Student: The target is a toxin from Ekhidna, with this sequence: MGLNEGYILSEPAENDLDDIFFYSLQYGDKPAVDYQEKLISTFKRLGKYPNSGITRDDIRKGLRQTISEKHAIFYRIRDGYVFILRILHHSRDVERYF

The starting binder is an antibody Fv: VH: QVQLQESGPGLVKPSETLSLTCTVSGGFQYLSIVKRGWIRQPPGKGLEWIGSIYFISNTVYNPSLKSRVTISVDTSKNQFSLKMNSMTAADTAVYYCARLDRRSDRSDPDGTLRVMEYWGQGTLVTVSS VL: QSALTQPPSVSGAPGQRVAISCTGSSADDDGDNYFHWYQQLPRTAPKLLIYGSSNRPSGVPDRFSGSQSGTSASLVITGLQPEDEADYFCQSYDVFTGLSVFGTGTKVTVL

Modelled complex:
Amino acid sequence: MGLNEGYILSEPAENDLDDIFFYSLQYGDKPAVDYQEKLISTFKRLGKYPNSGITRDDIRKGLRQTISEKHAIFYRIRDGYVFILRILHHSRDVERYF
Amino acid sequence: QVQLQESGPGLVKPSETLSLTCTVSGGFQYLSIVKRGWIRQPPGKGLEWIGSIYFISNTVYNPSLKSRVTISVDTSKNQFSLKMNSMTAADTAVYYCARLDRRSDRSDPDGTLRVMEYWGQGTLVTVSS
Amino acid sequence: QSALTQPPSVSGAPGQRVAISCTGSSADDDGDNYFHWYQQLPRTAPKLLIYGSSNRPSGVPDRFSGSQSGTSASLVITGLQPEDEADYFCQSYDVFTGLSVFGTGTKVTVL
């Protein structure tokens, strides 16, 4: 097993990261990479402190959320690890994605 | 055009660790959007998925191999690697690296499906008793 | 956990239709699984043939088609050609978790 640092990305979340990266490239390669690293840093922090995000049971039972810069990160806690479900721009209507 | 090439020893002694590297060249190479995999095929037999990695840390492994497999990425060299501990004769196989790319179509216009579109040529690893 | 079941071989004369089944034993894959198919010519790496259960990549002839019903998939080759003689593998892919399983493989022989 490779090191997951207490979190796992779902494939929908991986696709969200790809889309964010492609969008960010319009501002240059370095800004795009820096933003991705900031998002990854947030995932690592969630893995270490799974309860640090707010609950969003109003959307889906067990759902949690935290904000990193311009994006909301939606996740669940499973057997001591954080399962990252979606990474959505904070202006998005989140109910449409759940 | 994306090209993948496996490198590493072709011969491994029983109980030792296999270490293979895949070098990716050509095409789009940003690490944050590349998903990569390792697959093996014993001579004359079928394909067995070993595992996949997204970015540098999000791994998924074949449950039957999970206890002895590690996949990692070297971000500075556009390379990724396979380590497999405790090799036996049953592990003799051609080892392939692959890159998974998203595809879109009418049933999935947002391109959520990832497929092993690019494969290396394969490298034979023999576990010699 | 086990490889998906495929017939070990199928055969047909040129112009005929052959079908390859791909069946899984797991019930936990409903709704989130797609099937991909790969063609492997002798001593070469596999090549993507069908993805998302039924989609053909550019360059794959329309005589190849795929379908899915529940936890089972099928690859059909119509108008069989001599160059279709190869090994064919299905792959089940859980789009949510990324877990993959290959089928046992089917050798297609053109008579």

Where do they meet?

Tutor: Mainly along an acidic target helix bearing Glu11, Glu14, Asn15, Asp18 and Asp19, followed by Phe21, Phe22 and Leu25. Nearby strands contribute Tyr7 to Leu9 and residues between Arg76 and Leu85. Binder residues carry HC or LC for heavy or light chain, unlabelled residues are the target's, and numbering is sequential along each chain. All structures and effects on binding here are computed, with nothing measured in an assay.

Student: What does HC S32I+Y54D+N58Y+R102Y do?

Tutor: At the start, HC Ser32 touches Phe21, HC Tyr54 lies against Leu9, Glu14, Leu17 and Asp18, HC Asn58 hydrogen-bonds to Leu9 and Glu14, and HC Arg102 forms salt bridges with Asp18 and Asp19. Predicted affinity falls sharply, and no reliable complex emerges. Adding an acid and removing a base beside an acidic helix probably hurts, though no single substitution can be blamed.

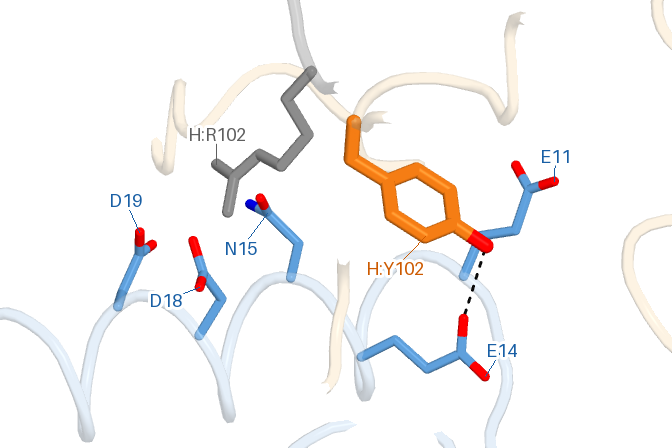
HC R102Y is shown near Asn15, Asp18 and Asp19, with the old side chain gray, the new one orange and target residues blue. The close-ups each come from a single predicted structure, whose polar contacts are dashed; the text follows the consensus of the predictions, so the two can differ.

Student: How about HC Y30L+Y54E+R114K with LC F96N?

Tutor: Besides HC Tyr54, this replaces HC Tyr30, which rests on Phe21, Leu25 and Asp29; HC Arg114, which pairs with Glu11, Glu14 and Asp18; and LC Phe96, which meets Glu11 and Pro12. The variant is strongly disfavored by the calculation, and its placement is uncertain. Again an acid at HC 54 would face Glu14 and Asp18, so repulsion may contribute.

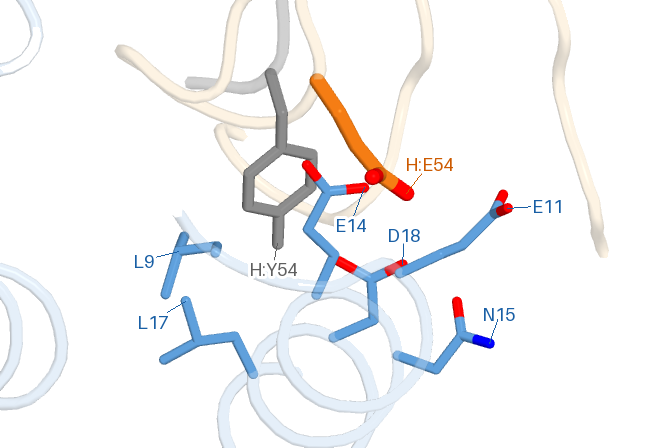
HC Y54E is overlaid on the earlier pose beside Leu9, Glu14, Leu17 and Asp18.

Student: And HC Y61M alone?

Tutor: HC Tyr61 has no lasting contact with the target. Predicted binding is essentially unchanged, so the starting design remains the incumbent, the best so far and the base for the next variant. Methionine makes no steady contact either, which may explain the tolerance. Elsewhere, LC Val95 settles against Glu11 while HC Arg102 loses its hydrogen bond to the Asn15 backbone.

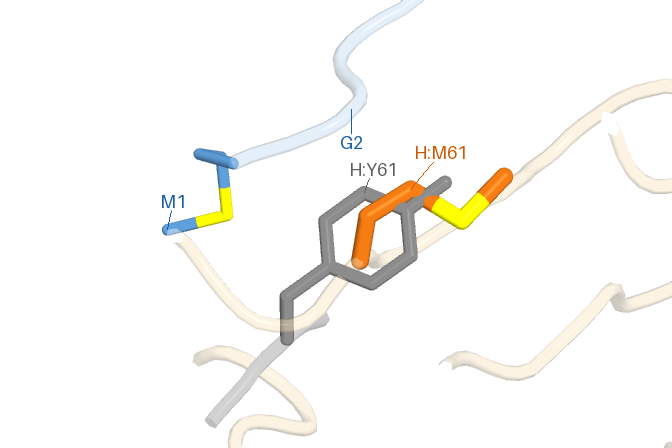
HC Y61M appears with Met1 and Gly2.

Student: What happens with HC F28V+Y30N+R102E and LC F96L?

Tutor: HC Phe28 and HC Tyr30 together cover Phe21, Phe22 and Leu25, HC Arg102 holds the two aspartates, and LC Phe96 touches Pro12. This variant underperforms badly in silico, yielding no dependable pose. Less aromatic cover and a reversed charge facing Asp18 and Asp19 are both plausible causes.

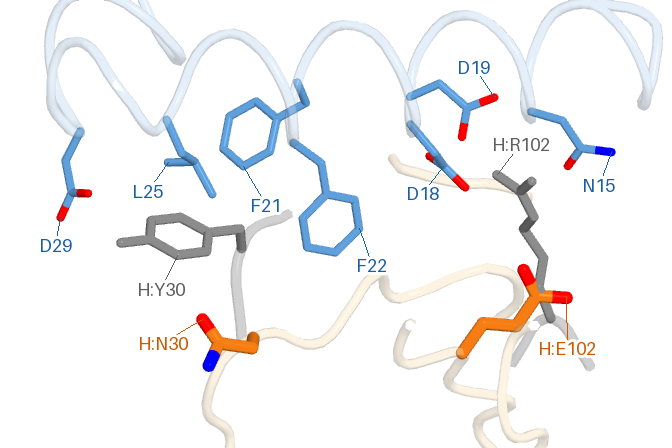
HC R102E and HC Y30N are superimposed on the earlier pose near Asp18, Asp19, Phe21, Leu25 and Asp29.

Student: What about LC V95T?

Tutor: LC Val95 only grazes Glu11 and Pro12. Predicted affinity rises, and this variant becomes the incumbent. LC Thr95 sits against Glu11 with a hydrogen bond between their backbones, while new salt bridges join LC Asp28 to Arg78 and LC Asp30 to Arg76. That hydrogen bond does not use threonine's hydroxyl, so the effect may be indirect: a similarly shaped but more polar residue could help the loop settle beside a charged surface.

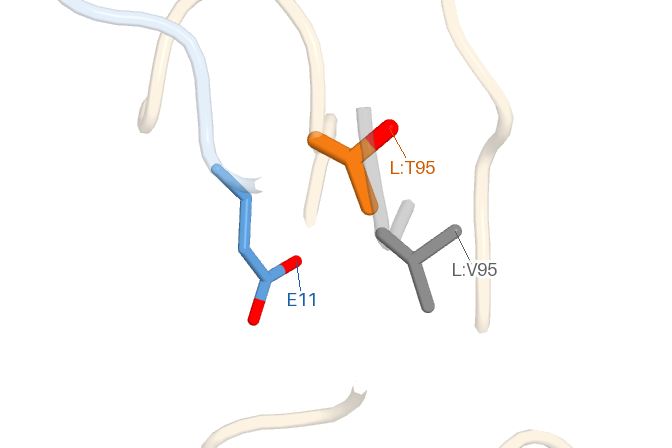
LC V95T is drawn beside Glu11.

Student: How does HC I33Y fare?

Tutor: HC Ile33 nestles against Phe21 and Phe22. The substitution is predicted to be very harmful, and the binder cannot be placed with confidence. Tyrosine may simply be too bulky for the space beside those rings.

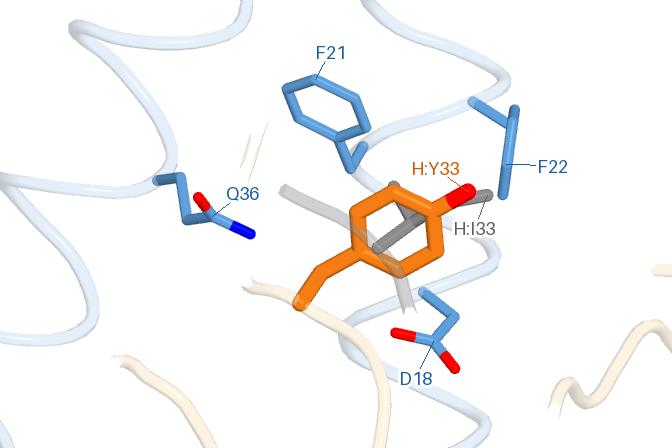
HC I33Y is shown among Asp18, Phe21, Phe22 and Gln36.

Student: And HC N58Y by itself?

Tutor: In the incumbent, HC Asn58 touches Tyr7 and Leu9 and hydrogen-bonds to Tyr7. The calculation favors the substitution, so it joins LC V95T in a new incumbent. HC Tyr58 spreads across Asn4, Tyr7, Ile8 and Leu9 and hydrogen-bonds to the Leu9 backbone, although HC Thr112 loses a backbone bond to Asn15. The ring probably helps by covering more of the strand. This substitution also belongs to the first variant, so a group's outcome need not describe each member.

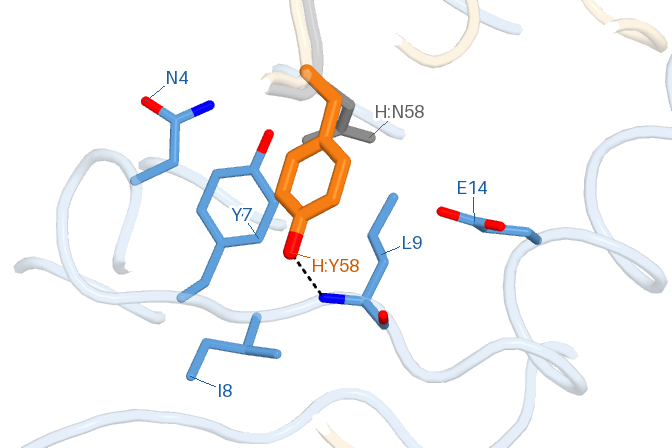
HC N58Y lies alongside Asn4, Tyr7, Ile8 and Leu9.

Student: What does LC G98Q do?

Tutor: LC Gly98 makes no persistent target contact. Predicted binding is greatly reduced. The glutamine reaches Ile8, but the binder shifts: HC Tyr30 leaves Phe21 and Leu25, and HC Lys35 loses its salt bridge with Glu14. In this background, accommodating a side chain seems to cost more than the new contact returns.

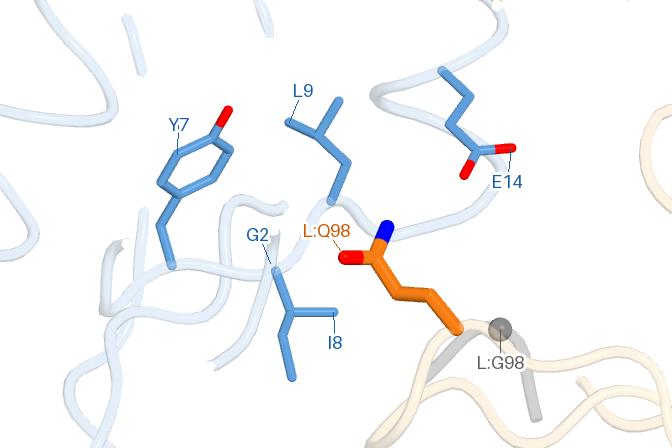
LC G98Q appears with Tyr7, Ile8, Leu9 and Glu14.

Student: What about HC L113S?

Tutor: HC Leu113 just brushes Glu11. Predicted affinity falls steeply. Serine hydrogen-bonds to Glu14 and HC Arg114 to the Leu9 backbone, but in an altered pose. HC Tyr30 comes off Phe21, HC Phe55 comes off Ile40, and HC Tyr58 loses its bond to Leu9. The new polar contacts apparently fail to repay the disturbance of these aromatics.

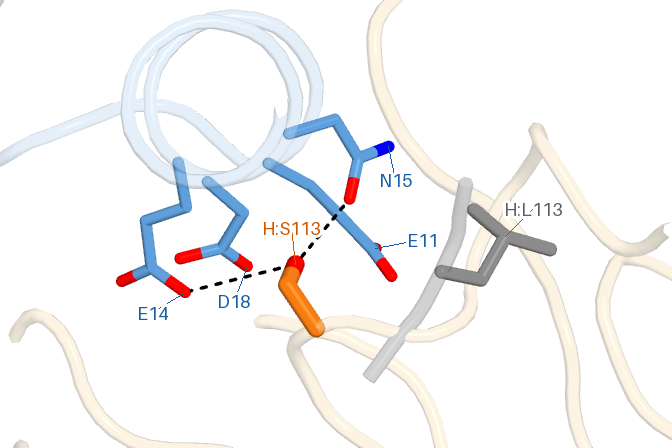
HC L113S is shown near Glu11, Glu14, Asn15 and Asp18, with the old binder overlaid on the new pose.

Student: And HC Y58Q?

Tutor: HC Tyr58 spans Asn4 and Tyr7 through Leu9. The variant underperforms by a wide margin in silico. Glutamine touches only Tyr7 and Leu9 and hydrogen-bonds to Tyr7, much like the earlier asparagine. This suggests that an amide cannot replace tyrosine's broad surface and its bond to the strand's backbone.

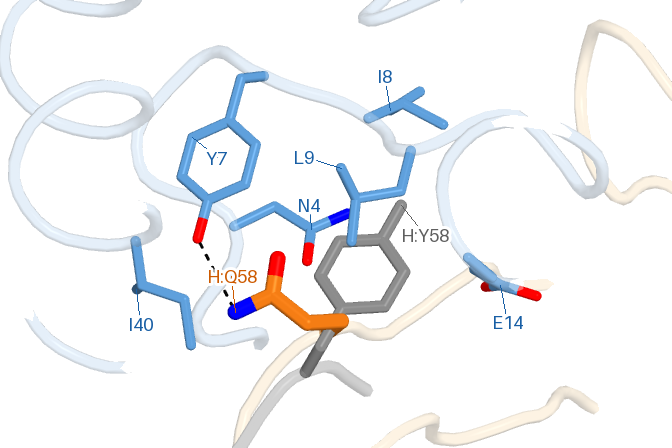
HC Y58Q is drawn with Asn4, Tyr7, Ile8 and Leu9.

Student: What comes of HC T112L?

Tutor: HC Thr112 still has a hydrogen bond to Asn15. The calculation strongly disfavors leucine, which finds no stable contact. Its side chain cannot hydrogen-bond, and losing that link is a likely reason.

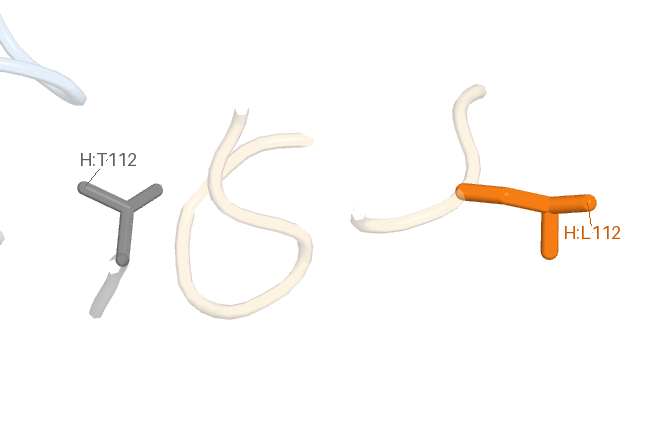
HC T112L is shown with the old binder superimposed on the new pose and no target residue near enough to draw.

Student: How about HC Y54M+F55E+Y61R with LC F96L?

Tutor: HC Tyr54 covers Leu9 and Leu17 and hydrogen-bonds to Asp18 and the Glu14 backbone. HC Phe55 meets Gln36 and Ile40, HC Tyr61 has no steady partner, and LC Phe96 now rests on Phe83 and Leu85. Together the substitutions are predicted to be severely harmful. HC Met54 keeps only Glu14, HC Glu55 disengages, HC Arg61 reaches Leu3, and LC Leu96 merely skims Arg78. A salt bridge from LC Asp30 to Arg60 also goes. Removing three engaged rings probably sacrifices too much hydrophobic packing.

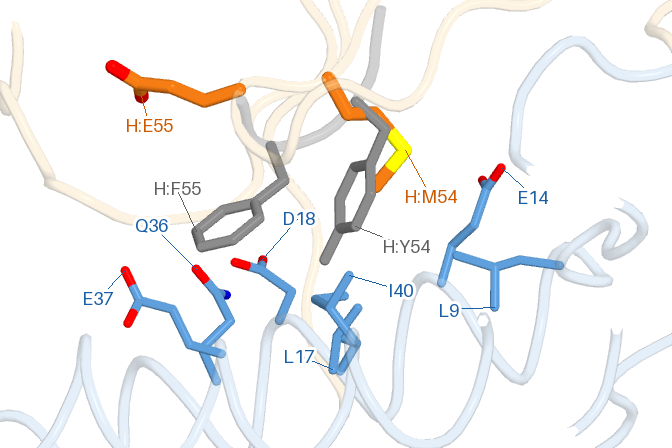
HC Y54M and HC F55E appear with Leu9, Glu14, Leu17, Asp18, Gln36 and Ile40.

Student: What does HC L113P do?

Tutor: HC Leu113, as before, has only a glancing contact with Glu11. Predicted affinity holds about level, and the incumbent stays. Proline lightly touches Asn15. Elsewhere HC Ser104 gains Asp19, HC Arg106 gains Tyr23 and LC Thr95 bonds to Tyr81, while LC Asp28 loses Arg78. Leucine itself thus seems dispensable, and serine's trouble may lie in the rearrangement that accompanies it.

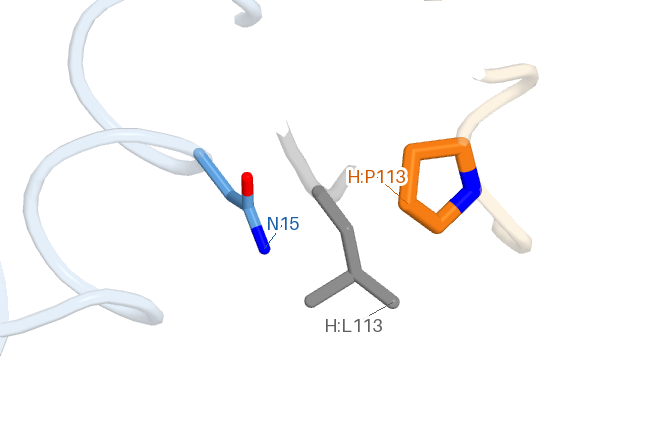
HC L113P is drawn beside Asn15, with the old binder laid over the new pose.

Student: And HC Y30M+R102G with LC T95P+L99Y?

Tutor: HC Tyr30 lies on Phe21, Leu25 and Asp29, and HC Arg102 engages Asn15, Asp18 and Asp19. LC Thr95 bonds to the Glu11 backbone, and LC Leu99 touches Met1. Predicted binding is drastically reduced, with no trustworthy structure to inspect. Glycine cannot form salt bridges and proline lacks a backbone NH, so either could contribute, but the effects cannot be separated.

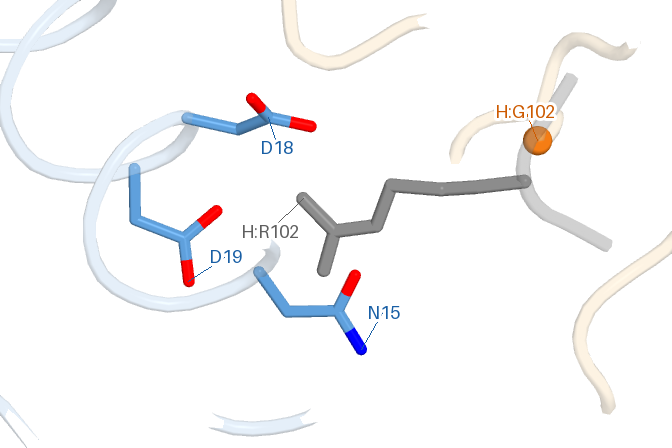
HC R102G is overlaid on the earlier pose near Asn15, Asp18 and Asp19.

Student: What about HC I56N?

Tutor: HC Ile56 scarcely reaches Glu37. The variant is heavily disfavored by the calculation and has no well-defined pose. So faint a contact does not explain the result; perhaps isoleucine supports the loop carrying HC Tyr54, HC Phe55 and HC Tyr58.

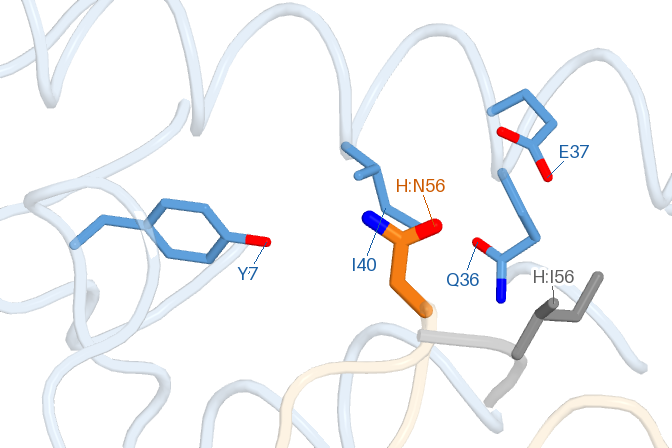
HC I56N is placed on the earlier pose with Tyr7, Gln36, Glu37 and Ile40.

Student: How does LC L99K fare?

Tutor: LC Leu99 leans on Met1. Predicted affinity falls, though less steeply than with the previous variant. Lysine has no steady partner, and HC Tyr54 loses its packing against Leu17 and Asp18 and its bond to the Glu14 backbone. That indirect loss may matter more than Met1.

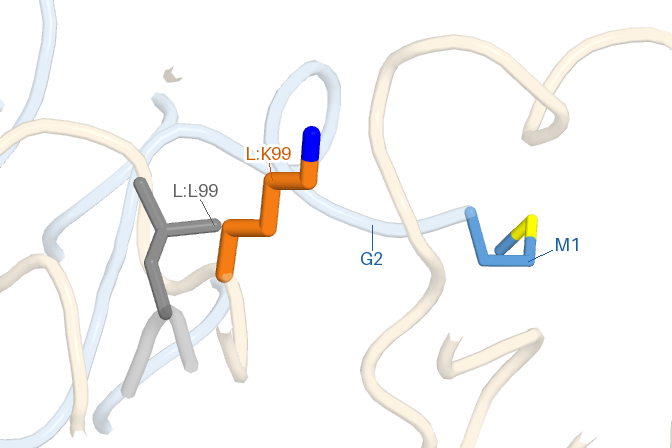
LC L99K is shown with Met1 and Gly2.

Student: What happens with LC Y34A+Y93R+G98Q+L99V?

Tutor: LC Tyr34 grazes Glu11, LC Tyr93 presses against it, LC Gly98 has no steady contact, and LC Leu99 touches Met1. Predicted binding is improved, making this variant the incumbent. LC Arg93 keeps the Glu11 contact and adds a salt bridge to Glu14, LC Gln98 lies against Ile8 and Phe83, and the LC Phe96 backbone bonds to Tyr81. LC Ala34 still grazes Glu11, while LC Val99 lets go of Met1. Arginine plausibly suits the acidic helix, and the smaller residues may make room for the glutamine that is disfavored alone. No one substitution can take the credit.

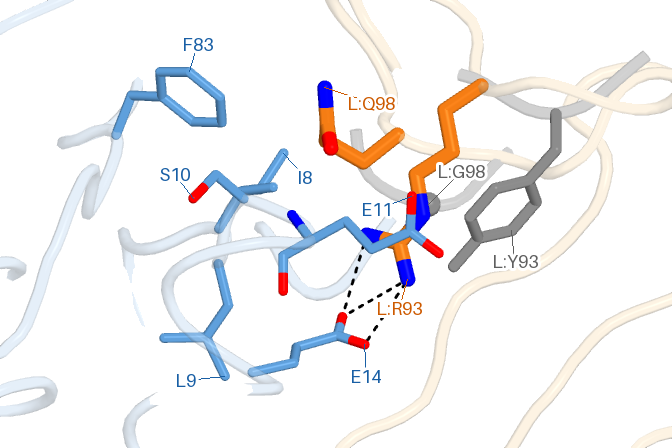
LC Y93R and LC G98Q appear with Ile8, Glu11, Glu14 and Phe83.

Student: Which design is best overall?

Tutor: That one, which far outperforms the start in silico and has a confidently modelled interface. It carries HC N58Y and LC Y34A+Y93R+V95T+G98Q+L99V: VH: QVQLQESGPGLVKPSETLSLTCTVSGGFQYLSIVKRGWIRQPPGKGLEWIGSIYFISYTVYNPSLKSRVTISVDTSKNQFSLKMNSMTAADTAVYYCARLDRRSDRSDPDGTLRVMEYWGQGTLVTVSS VL: QSALTQPPSVSGAPGQRVAISCTGSSADDDGDNAFHWYQQLPRTAPKLLIYGSSNRPSGVPDRFSGSQSGTSASLVITGLQPEDEADYFCQSRDTFTQVSVFGTGTKVTVL

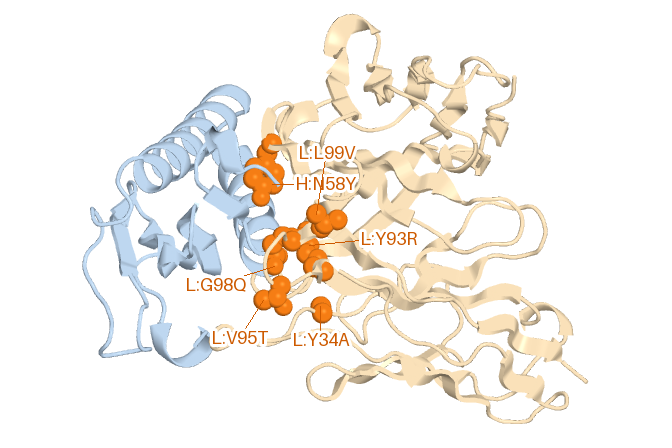
The whole final complex shows the target in pale blue and the binder in pale orange, with side chains that differ from the start as orange spheres.

Student: So what does this target want from a binder?

Tutor: The predictions favor aromatic cover of its hydrophobic surfaces: HC Tyr58 along Tyr7 to Leu9, HC Tyr54 and HC Phe55 around Leu9, Leu17 and Ile40, and HC Tyr30 on Phe21 and Leu25. The more compact HC Ile33 suits Phe21 and Phe22.

They also favor complementary charges, with HC Lys35 and LC Arg93 at Glu14, HC Arg102 at Asp18, and LC Asp28 and LC Asp30 at the basic patch of Arg76 and Arg78. Small, polar threonine is preferred to valine at LC 95 and to leucine at HC 112, although in the final model the former bonds to Arg78 and the latter has no steady contact.

They argue against extra bulk at HC 33, an amide at HC 58 and lysine at LC 99. Combined substitutions also suggest avoiding acids opposite the acidic helix and the loss of several rings at once. Faint contact is no promise of tolerance, as HC I56N and HC L113S show, and glutamine at LC 98 is favored only in the company of the other LC substitutions.